The target was the H/ACA RNA-protein complex protein Gar1 from Candidatus Bathyarchaeota archaeon.

Target sequence: MLRRLGRALHISRNRRLILRIDPDSEAPMLGETVFDSNLNPVGVVEDIFGPVVSPYAAIRARAGDASASIGKPLYAMRGTGKSI

Starting antibody Fv, with VH and VL each numbered sequentially: VH: EVQLVESGGGLVQPGGSLRLSCAASGFTFSDHFLSWVRQAPGKGLEWVSVITLENNGYYADSVKGRFTISRHNSKNTLYLQMNSLRAEDTAVYYCARAEDDQDVWGQGTTVTVSS VL: DIVMTQSPSFLSASVGDRVTITCRASQGIKRNLAWYQQKPGKAPKLLIYAADTLASGVPSRFSGSGSGTEFTLTISSLQPEDFATYYCQQGLWPLWATFGQGTKLEIK

Here is the predicted structure of the unmutated complex.
Amino acid sequence: MLRRLGRALHISRNRRLILRIDPDSEAPMLGETVFDSNLNPVGVVEDIFGPVVSPYAAIRARAGDASASIGKPLYAMRGTGKSI
Amino acid sequence: EVQLVESGGGLVQPGGSLRLSCAASGFTFSDHFLSWVRQAPGKGLEWVSVITLENNGYYADSVKGRFTISRHNSKNTLYLQMNSLRAEDTAVYYCARAEDDQDVWGQGTTVTVSS
Amino acid sequence: DIVMTQSPSFLSASVGDRVTITCRASQGIKRNLAWYQQKPGKAPKLLIYAADTLASGVPSRFSGSGSGTEFTLTISSLQPEDFATYYCQQGLWPLWATFGQGTKLEIK
């Protein structure tokens, strides 16, 4: 039960993984767990910002796996859009 | 239109092997997680396996080490290789795409494991 | 594994009745719960996801509620086409997607 959020772009200066939400996808909720294309948990949504359509999400990454996600699609659980 | 069609079910003896196929159409096959779910006669639904976009498989404890999920992206086909089959593996096997606010399920293919 | 337990396993009701089916998770799953309808010889059909959100094309007489460990599916006015088996499923991936044992809803 997964949905594609968008693609990881880069690591910010405050060491957050920055994700661009696809135009046809809903933004995740704060505190939602984000998964990679291998279903490994990547981190949790800390902030949603930028344009109303296709916003950005800042992900507080789990240790050791943030840079490996750059350029790859990220996912949320389909049933998780309502908070931690 | 999104479709999933299972095939390859049949009668097999305990300890035997069988490979199920799931033909997909109407979507970009390689962009999605795909699952197998089974249902024993008169029983409920049991999740069996899922394949990731990087072709890693995850399995229910009841089938780990015996079943292998795989796919061939250029053929738009998902597979379930079932080895060391047991009577309790007797079920209708469905392939499913459950990533969006809609599910897509196949019609199912029947596997019977009997002496 | 997270065990999903449905109650009741079997329910007899009449057209027009209000029906409630309960699903309990052995651990907290927040709102990561889906409800499925299955008719004999057919694949399951998604009704509800995220505990309370109707899937596309599902009639508004279906509703879901709950969070954590206890969830309900309600049919406000039972129709002839609603006689089926209903399953809850937790979707707290990758900790196993598991289904409840099912609730068979029959005509009285």
């Amino acid at each position: 039960m997964l949905r594609r959020l968008g693609r990881a772009l880069h690591i910010s200066r405050n060491r957050r993984l920055i994700l661009r939400i696809d135009p046809d996808s809903e933004a995740p909720m704060l505190g939602e767990t984000v998964f990679d294309s291998n279903l490994n948990p990547v981190g949790v949504v800390e902030d949603i910002f930028g344009p109303v359509v296709s916003p950005y999400a800042a992900i507080r990454a789990r240790a050791g796996d943030a840079s490996a996600s750059i350029g790859k699609p990220l996912y949320a659980m389909r049933g998780t859009g309502k908070s931690i | 239109e999104v479709q999933l069609v299972e095939s390859g079910g049949g009668l097999v003896q305990p300890g035997g092997s069988l490979r199920l196929s799931c033909a997909a159409s109407g979507f970009t096959f390689s962009d999605h997680f795909l699952s197998w779910v089974r249902q024993a006669p008169g029983k409920g639904l049991e999740w069996v396996s899922v394949i990731t976009l990087e072709n890693n498989g995850y399995y229910a404890d009841s089938v780990k080490g015996r079943f292998t999920i795989s796919r061939h992206n250029s053929k738009n086909t998902l597979y379930l290789q079932m080895n060391s089959l047991r009577a309790e593996d007797t079920a209708v096997y469905y392939c499913a795409r459950a990533e969006d606010d809609q599910d897509v399920w196949g019609q199912g293919t029947t596997v019977t494991v009997s002496s | 594994d997270i065990v999903m337990t449905q109650s009741p396993s079997f329910l007899s009701a009449s057209v027009g009745d209000r029906v409630t089916i309960t699903c309990r998770a052995s651990q907290g799953i927040k709102r990561n719960l889906a409800w499925y309808q299955q008719k004999p010889g057919k694949a399951p059909k998604l009704l509800i996801y995220a505990a309370d959100t109707l899937a596309s094309g599902v009639p508004s007489r279906f509703s879901g509620s709950g969070s954590g460990t206890e969830f309900t599916l309600t049919i406000s006015s039972l129709q002839p086409e609603d006689f089926a088996t209903y399953y809850c499923q937790q979707g707290l991936w990758p900790l196993w997607a598991t289904f409840g044992q099912g609730t068979k809803l029959e005509i009285k």

All structures and outcomes here were computed predictions, not measurements.

The first step changed VH Thr52 to Val. This CDR-H2 threonine hydrogen-bonded to target Asn38 and rested against Asn38 and Leu39. With valine in place, the binder was predicted to fall far short of the starting baseline. No reliable pose emerged. Valine is about the same size but lacks the hydroxyl, suggesting that the hydrogen bond mattered.

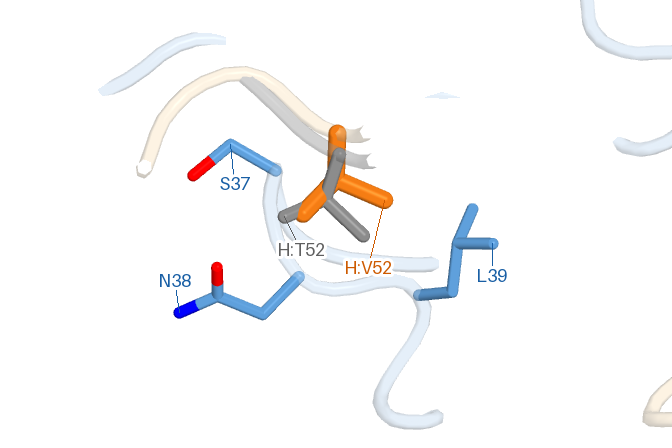
VH Thr52 to Val, with the old side chain gray, the new one orange, and target Ser37, Asn38 and Leu39 blue. Here and below, any dashes link polar atoms that lie close in one sampled model; some don't hold up in repeat predictions, and the text doesn't count them.

Step two combined VH Val50 to Thr, VH Thr52 to Asp and VL Leu92 to Gln. Val50 grazed target Leu39, Thr52 bonded to target Asn38, and Leu92 grazed target Met77. Predicted binding worsened sharply. The binder could not be placed with confidence. A charge beside target Leu39 may have been costly, although no substitution was isolated.

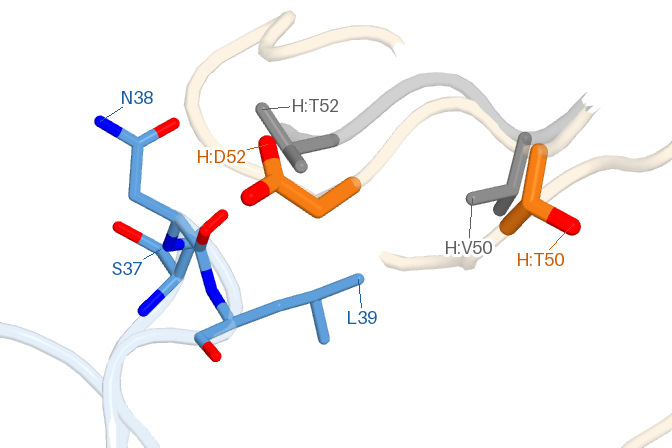
VH Thr52 to Asp and Val50 to Thr, overlaid on the earlier pose near target Ser37, Asn38 and Leu39.

Step three changed VH Asp31 to His, VH Leu53 to Arg and VH Asp101 to Tyr. The aspartates brushed target Tyr75 and Arg78, respectively, while Leu53 lay against target Ser37 and shared a backbone hydrogen bond with it. The verdict was likely much worse binding. The pose was uncertain, but the more positive charge may have suited this arginine-rich surface poorly.

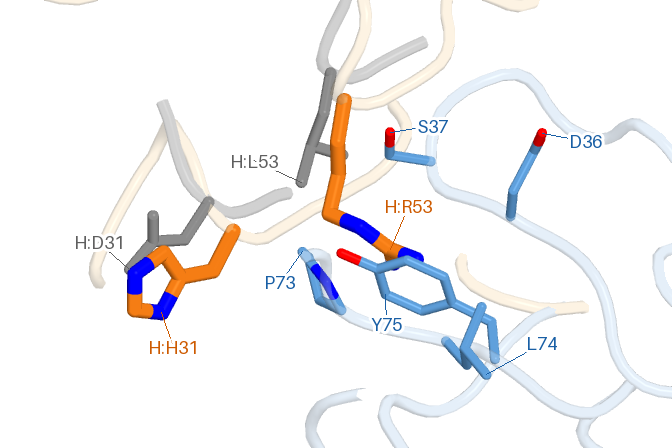
VH Leu53 to Arg and Asp31 to His, overlaid on the earlier pose near target Ser37, Pro73 and Tyr75.

Step four changed VH Phe33 to Leu in CDR-H1, where the ring nestled among target Leu2, Ser37, Leu39 and Tyr75. With leucine, the binder was expected to bind far less tightly. New contacts could not be assigned. Hydrophobicity alone apparently did not replace the size and flat shape of the phenyl ring.

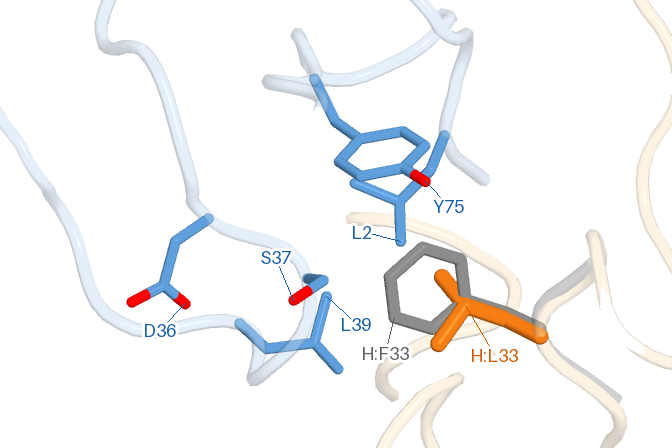
VH Phe33 to Leu, overlaid on the earlier pose among target Leu2, Ser37, Leu39 and Tyr75.

Step five changed VH Thr52 to Phe, again replacing the neighbour of target Asn38 and Leu39. With this substitution, the binder was predicted to underperform the baseline by a wide margin. Its placement was unresolved. Like valine and aspartate, phenylalanine removed the hydroxyl, and its bulk probably added crowding.

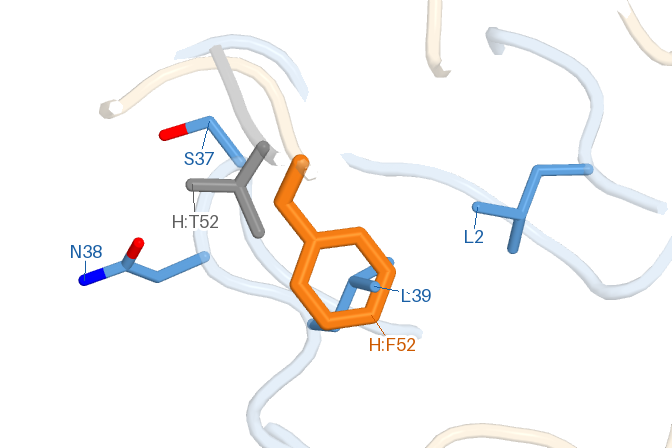
VH Thr52 to Phe, overlaid on the earlier pose near target Ser37, Asn38 and Leu39.

Step six changed VL Trp93 to Phe in CDR-L3, where the tryptophan leaned on target Leu39. Modelled binding worsened, though less severely than in the preceding steps. There was no dependable pose, but a smaller ring plausibly covered less of this hydrophobic patch.

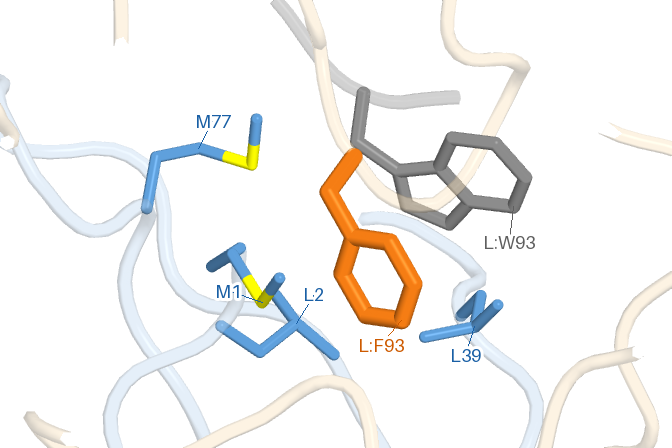
VL Trp93 to Phe near target Met1, Leu2, Leu39 and Met77.

Step seven changed VL Leu95 to Lys, at a CDR-L3 position with no consistent target contact. The result was likely better binding, and Lys95 joined the baseline. The lysine made no lasting contact either. Elsewhere, VH Ala98 traded its backbone hydrogen bond to target Arg78 for one to the backbone of target Met1, VH Asp100 met target Arg3, and VL Tyr36 hydrogen-bonded to target Arg78. The effect may have been indirect, since the position's own contacts did not explain it.

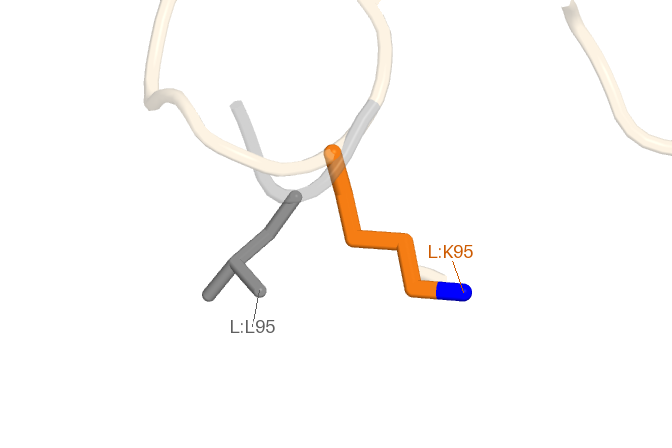
VL Leu95 to Lys, with no target residue close enough to draw.

Step eight combined VH Phe33 to Trp, VL Arg31 to Lys and VL Gly91 to Arg. Phe33 sat among target Leu2, Ser37, Leu39 and Tyr75; Arg31 skimmed target Gly79 and Ser83, and Gly91 skimmed target Met1 and Met77. With these substitutions, the binder was expected to bind much less tightly. No convincing complex was obtained. Either the larger ring or the arginine replacing glycine could have caused crowding.

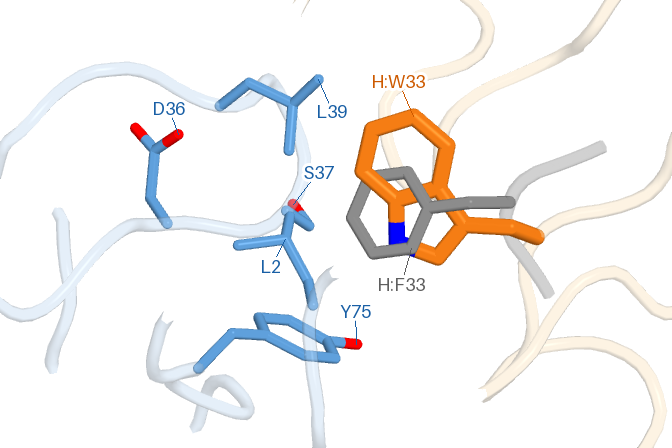
VH Phe33 to Trp among target Leu2, Ser37, Leu39 and Tyr75.

Step nine changed VH Leu53 to Pro in CDR-H2. The leucine touched target Ser37, and their backbones were hydrogen-bonded. With proline in place, the binder was predicted to trail far behind the baseline. The pose was again uncertain. Proline lacks an amide hydrogen and constrains the backbone, so it may have disrupted that pairing as well as removing leucine's packing.

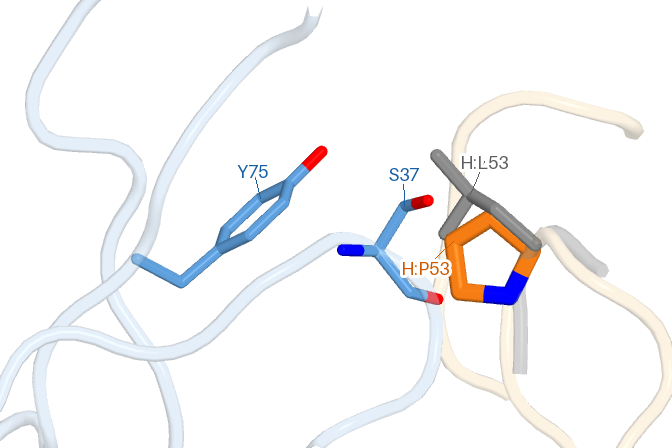
VH Leu53 to Pro, overlaid on the earlier pose beside target Ser37 and Tyr75.

Step ten changed VH Leu53 to Ser, VH Ala98 to Gln and VL Trp93 to Val. Leu53 and Ala98 paired with the backbones of target Ser37 and Met1, respectively, and Trp93 now covered target Phe35, Leu39 and Met77. Computed binding worsened greatly. No contacts could be read reliably. Shrinking the leucine and tryptophan probably cost hydrophobic packing, though the glutamine may also have contributed.

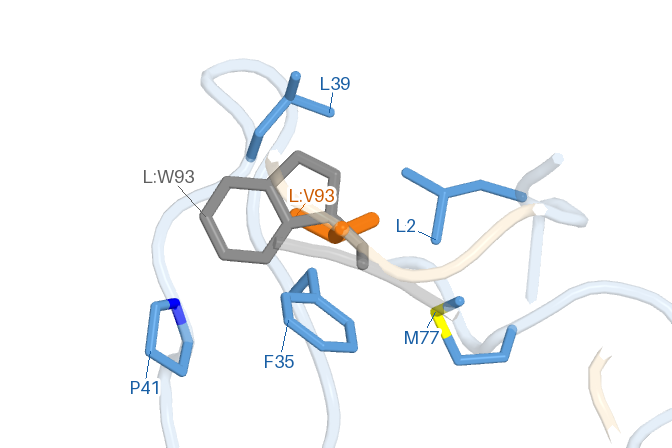
VL Trp93 to Val near target Phe35, Leu39 and Met77.

Step eleven combined VH Leu53 to Phe, VL Ala50 to Val and VL Gly91 to Pro. Leu53 adjoined target Ser37, Ala50 in CDR-L2 pressed against target Gly79, and Gly91 lightly touched target Met1 and Met77. In short, binding was likely far worse. No trustworthy pose was found. Every replacement was larger, so crowding was plausible, as was distortion of CDR-L3 by proline.

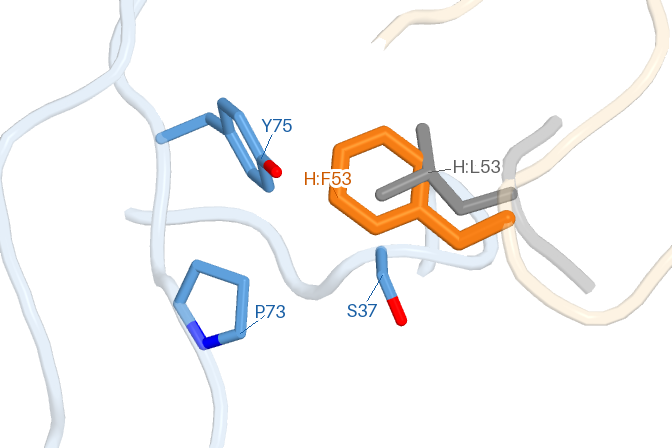
VH Leu53 to Phe near target Ser37, Pro73 and Tyr75.

Step twelve changed VH Phe33 to Ile, VH Thr52 to Gln and VL Arg31 to His. The VH residues held the target loop from Ser37 to Leu39, while Arg31 grazed target Gly79 and Ser83. The resulting binder was expected to bind far less tightly. Its position was ill defined. Both VH sites had already tolerated single substitutions poorly, so either could have accounted for the loss.

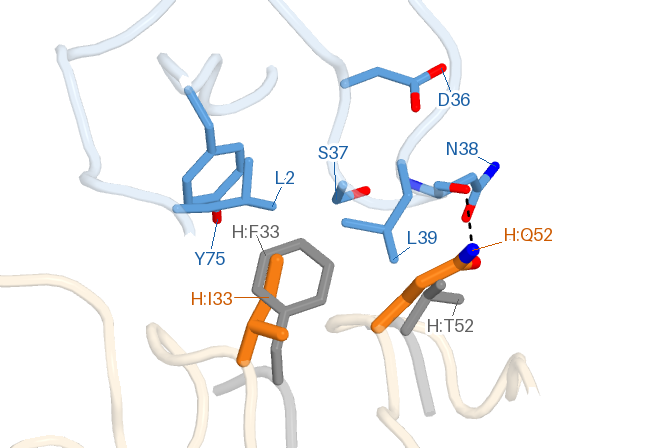
VH Phe33 to Ile and Thr52 to Gln near target Leu2, Ser37, Asn38, Leu39 and Tyr75.

Step thirteen changed VH Asp103 to Asn in CDR-H3, where the aspartate formed a salt bridge with target Arg78. With asparagine in place, the binder was predicted to outperform the baseline, and the substitution was kept alongside VL Lys95. Asn103 only brushed target Met1, and the pose shifted. VL Lys30 settled against target Thr80 and hydrogen-bonded to its backbone, while VL Arg31 paired backbones with target Gly79. The contacts gained in step seven disappeared. Giving up the salt bridge may have freed CDR-L1 to engage this target loop.

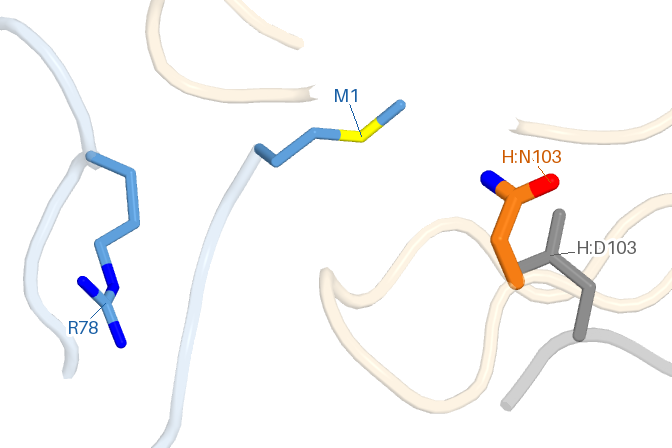
VH Asp103 to Asn near target Met1 and Arg78.

Step fourteen changed VH Asp101 to Gly, at a CDR-H3 position that now had no persistent target contact. Predicted binding worsened, and the baseline stood. Glycine made no regular contact either, although VH Leu53, VH Asp100 and VL Tyr49 reached target Tyr75, Arg3 and Met1, respectively. These gains did not explain the decline; added loop flexibility was one possibility.

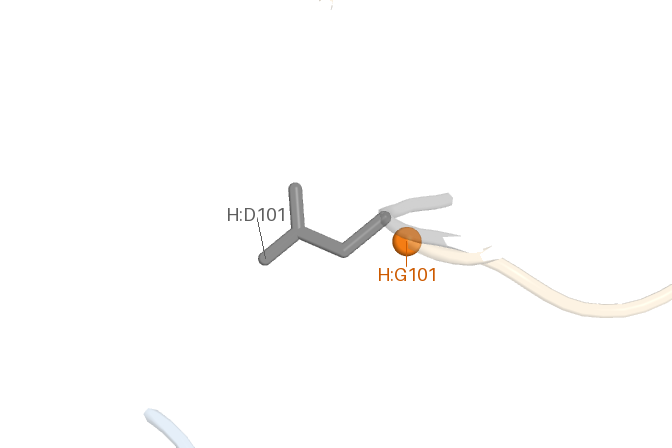
VH Asp101 to Gly, with no target residue near enough to show.

Step fifteen combined VH Asp101 to Gly, VL Asn32 to Val and VL Ala55 to His. Asn32, in CDR-L1, lay against target Met77 and Gly79 and paired backbones with the latter; the other two had no stable target contact. The outcome was likely better binding, and all three were carried forward. Val32 nestled against target Met1, Met77 and Gly79 without the backbone bond, Gly101 grazed target Met1, and His55 remained without a steady partner. VH Asp31 and Asp100 gained salt bridges to target Arg4 and Arg3, respectively, and VH Leu53 reached target Tyr75. VL Lys30 lost its hydrogen bond to target Thr80, and VL Tyr49 left target Arg78. Valine plausibly suited the neighbouring methionines, but it was never tested alone. Since Gly101 by itself had fared worse, the gain apparently needed one or both VL substitutions.

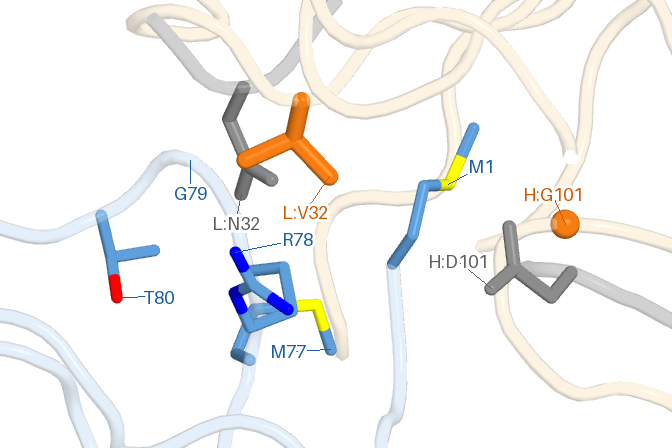
VL Asn32 to Val and VH Asp101 to Gly near target Met1, Met77 and Gly79.

The best design therefore carried VH Asp101 to Gly and Asp103 to Asn, with VL Asn32 to Val, Ala55 to His and Leu95 to Lys. It was predicted to bind far better than the start, with moderate confidence in the modelled interface.

Final sequence: VH: EVQLVESGGGLVQPGGSLRLSCAASGFTFSDHFLSWVRQAPGKGLEWVSVITLENNGYYADSVKGRFTISRHNSKNTLYLQMNSLRAEDTAVYYCARAEDGQNVWGQGTTVTVSS VL: DIVMTQSPSFLSASVGDRVTITCRASQGIKRVLAWYQQKPGKAPKLLIYAADTLHSGVPSRFSGSGSGTEFTLTISSLQPEDFATYYCQQGLWPKWATFGQGTKLEIK

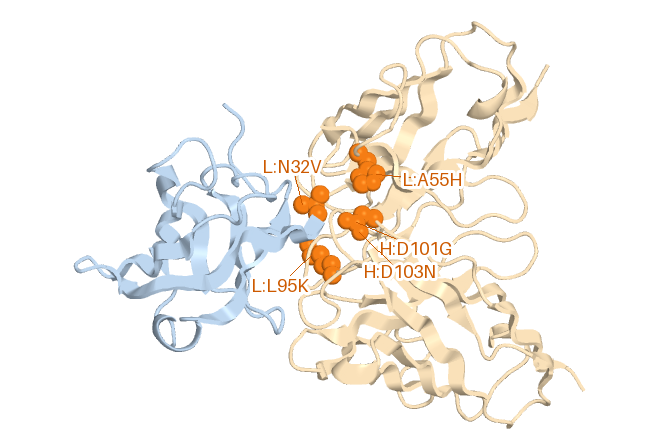
The final complex, with the target pale blue, the binder pale orange and side chains that differ from the start as orange spheres.

Overall, the predictions favored preserving the grip on the target's Ser37 to Leu39 loop: a phenyl ring at VH 33, threonine's small, hydroxyl-bearing side chain at VH 52, leucine with its backbone bond at VH 53, and tryptophan's broad ring at VL 93. VH Glu54, Asn56 and Tyr58 supported that grip but were never varied. Around it, the best model placed a small hydrophobic residue at VL 32 against target Met1 and Met77, the CDR-L1 backbone against target Gly79, and acidic side chains at VH 31 and 100 opposite target Arg4 and Arg3. Neutral asparagine was preferred at VH 103 despite the lost salt bridge, and lysine over leucine at VL 95. The predictions argued against resizing the central rings, removing the VH 52 hydroxyl or putting proline at VH 53, and, less conclusively, against enlarging VL Gly91.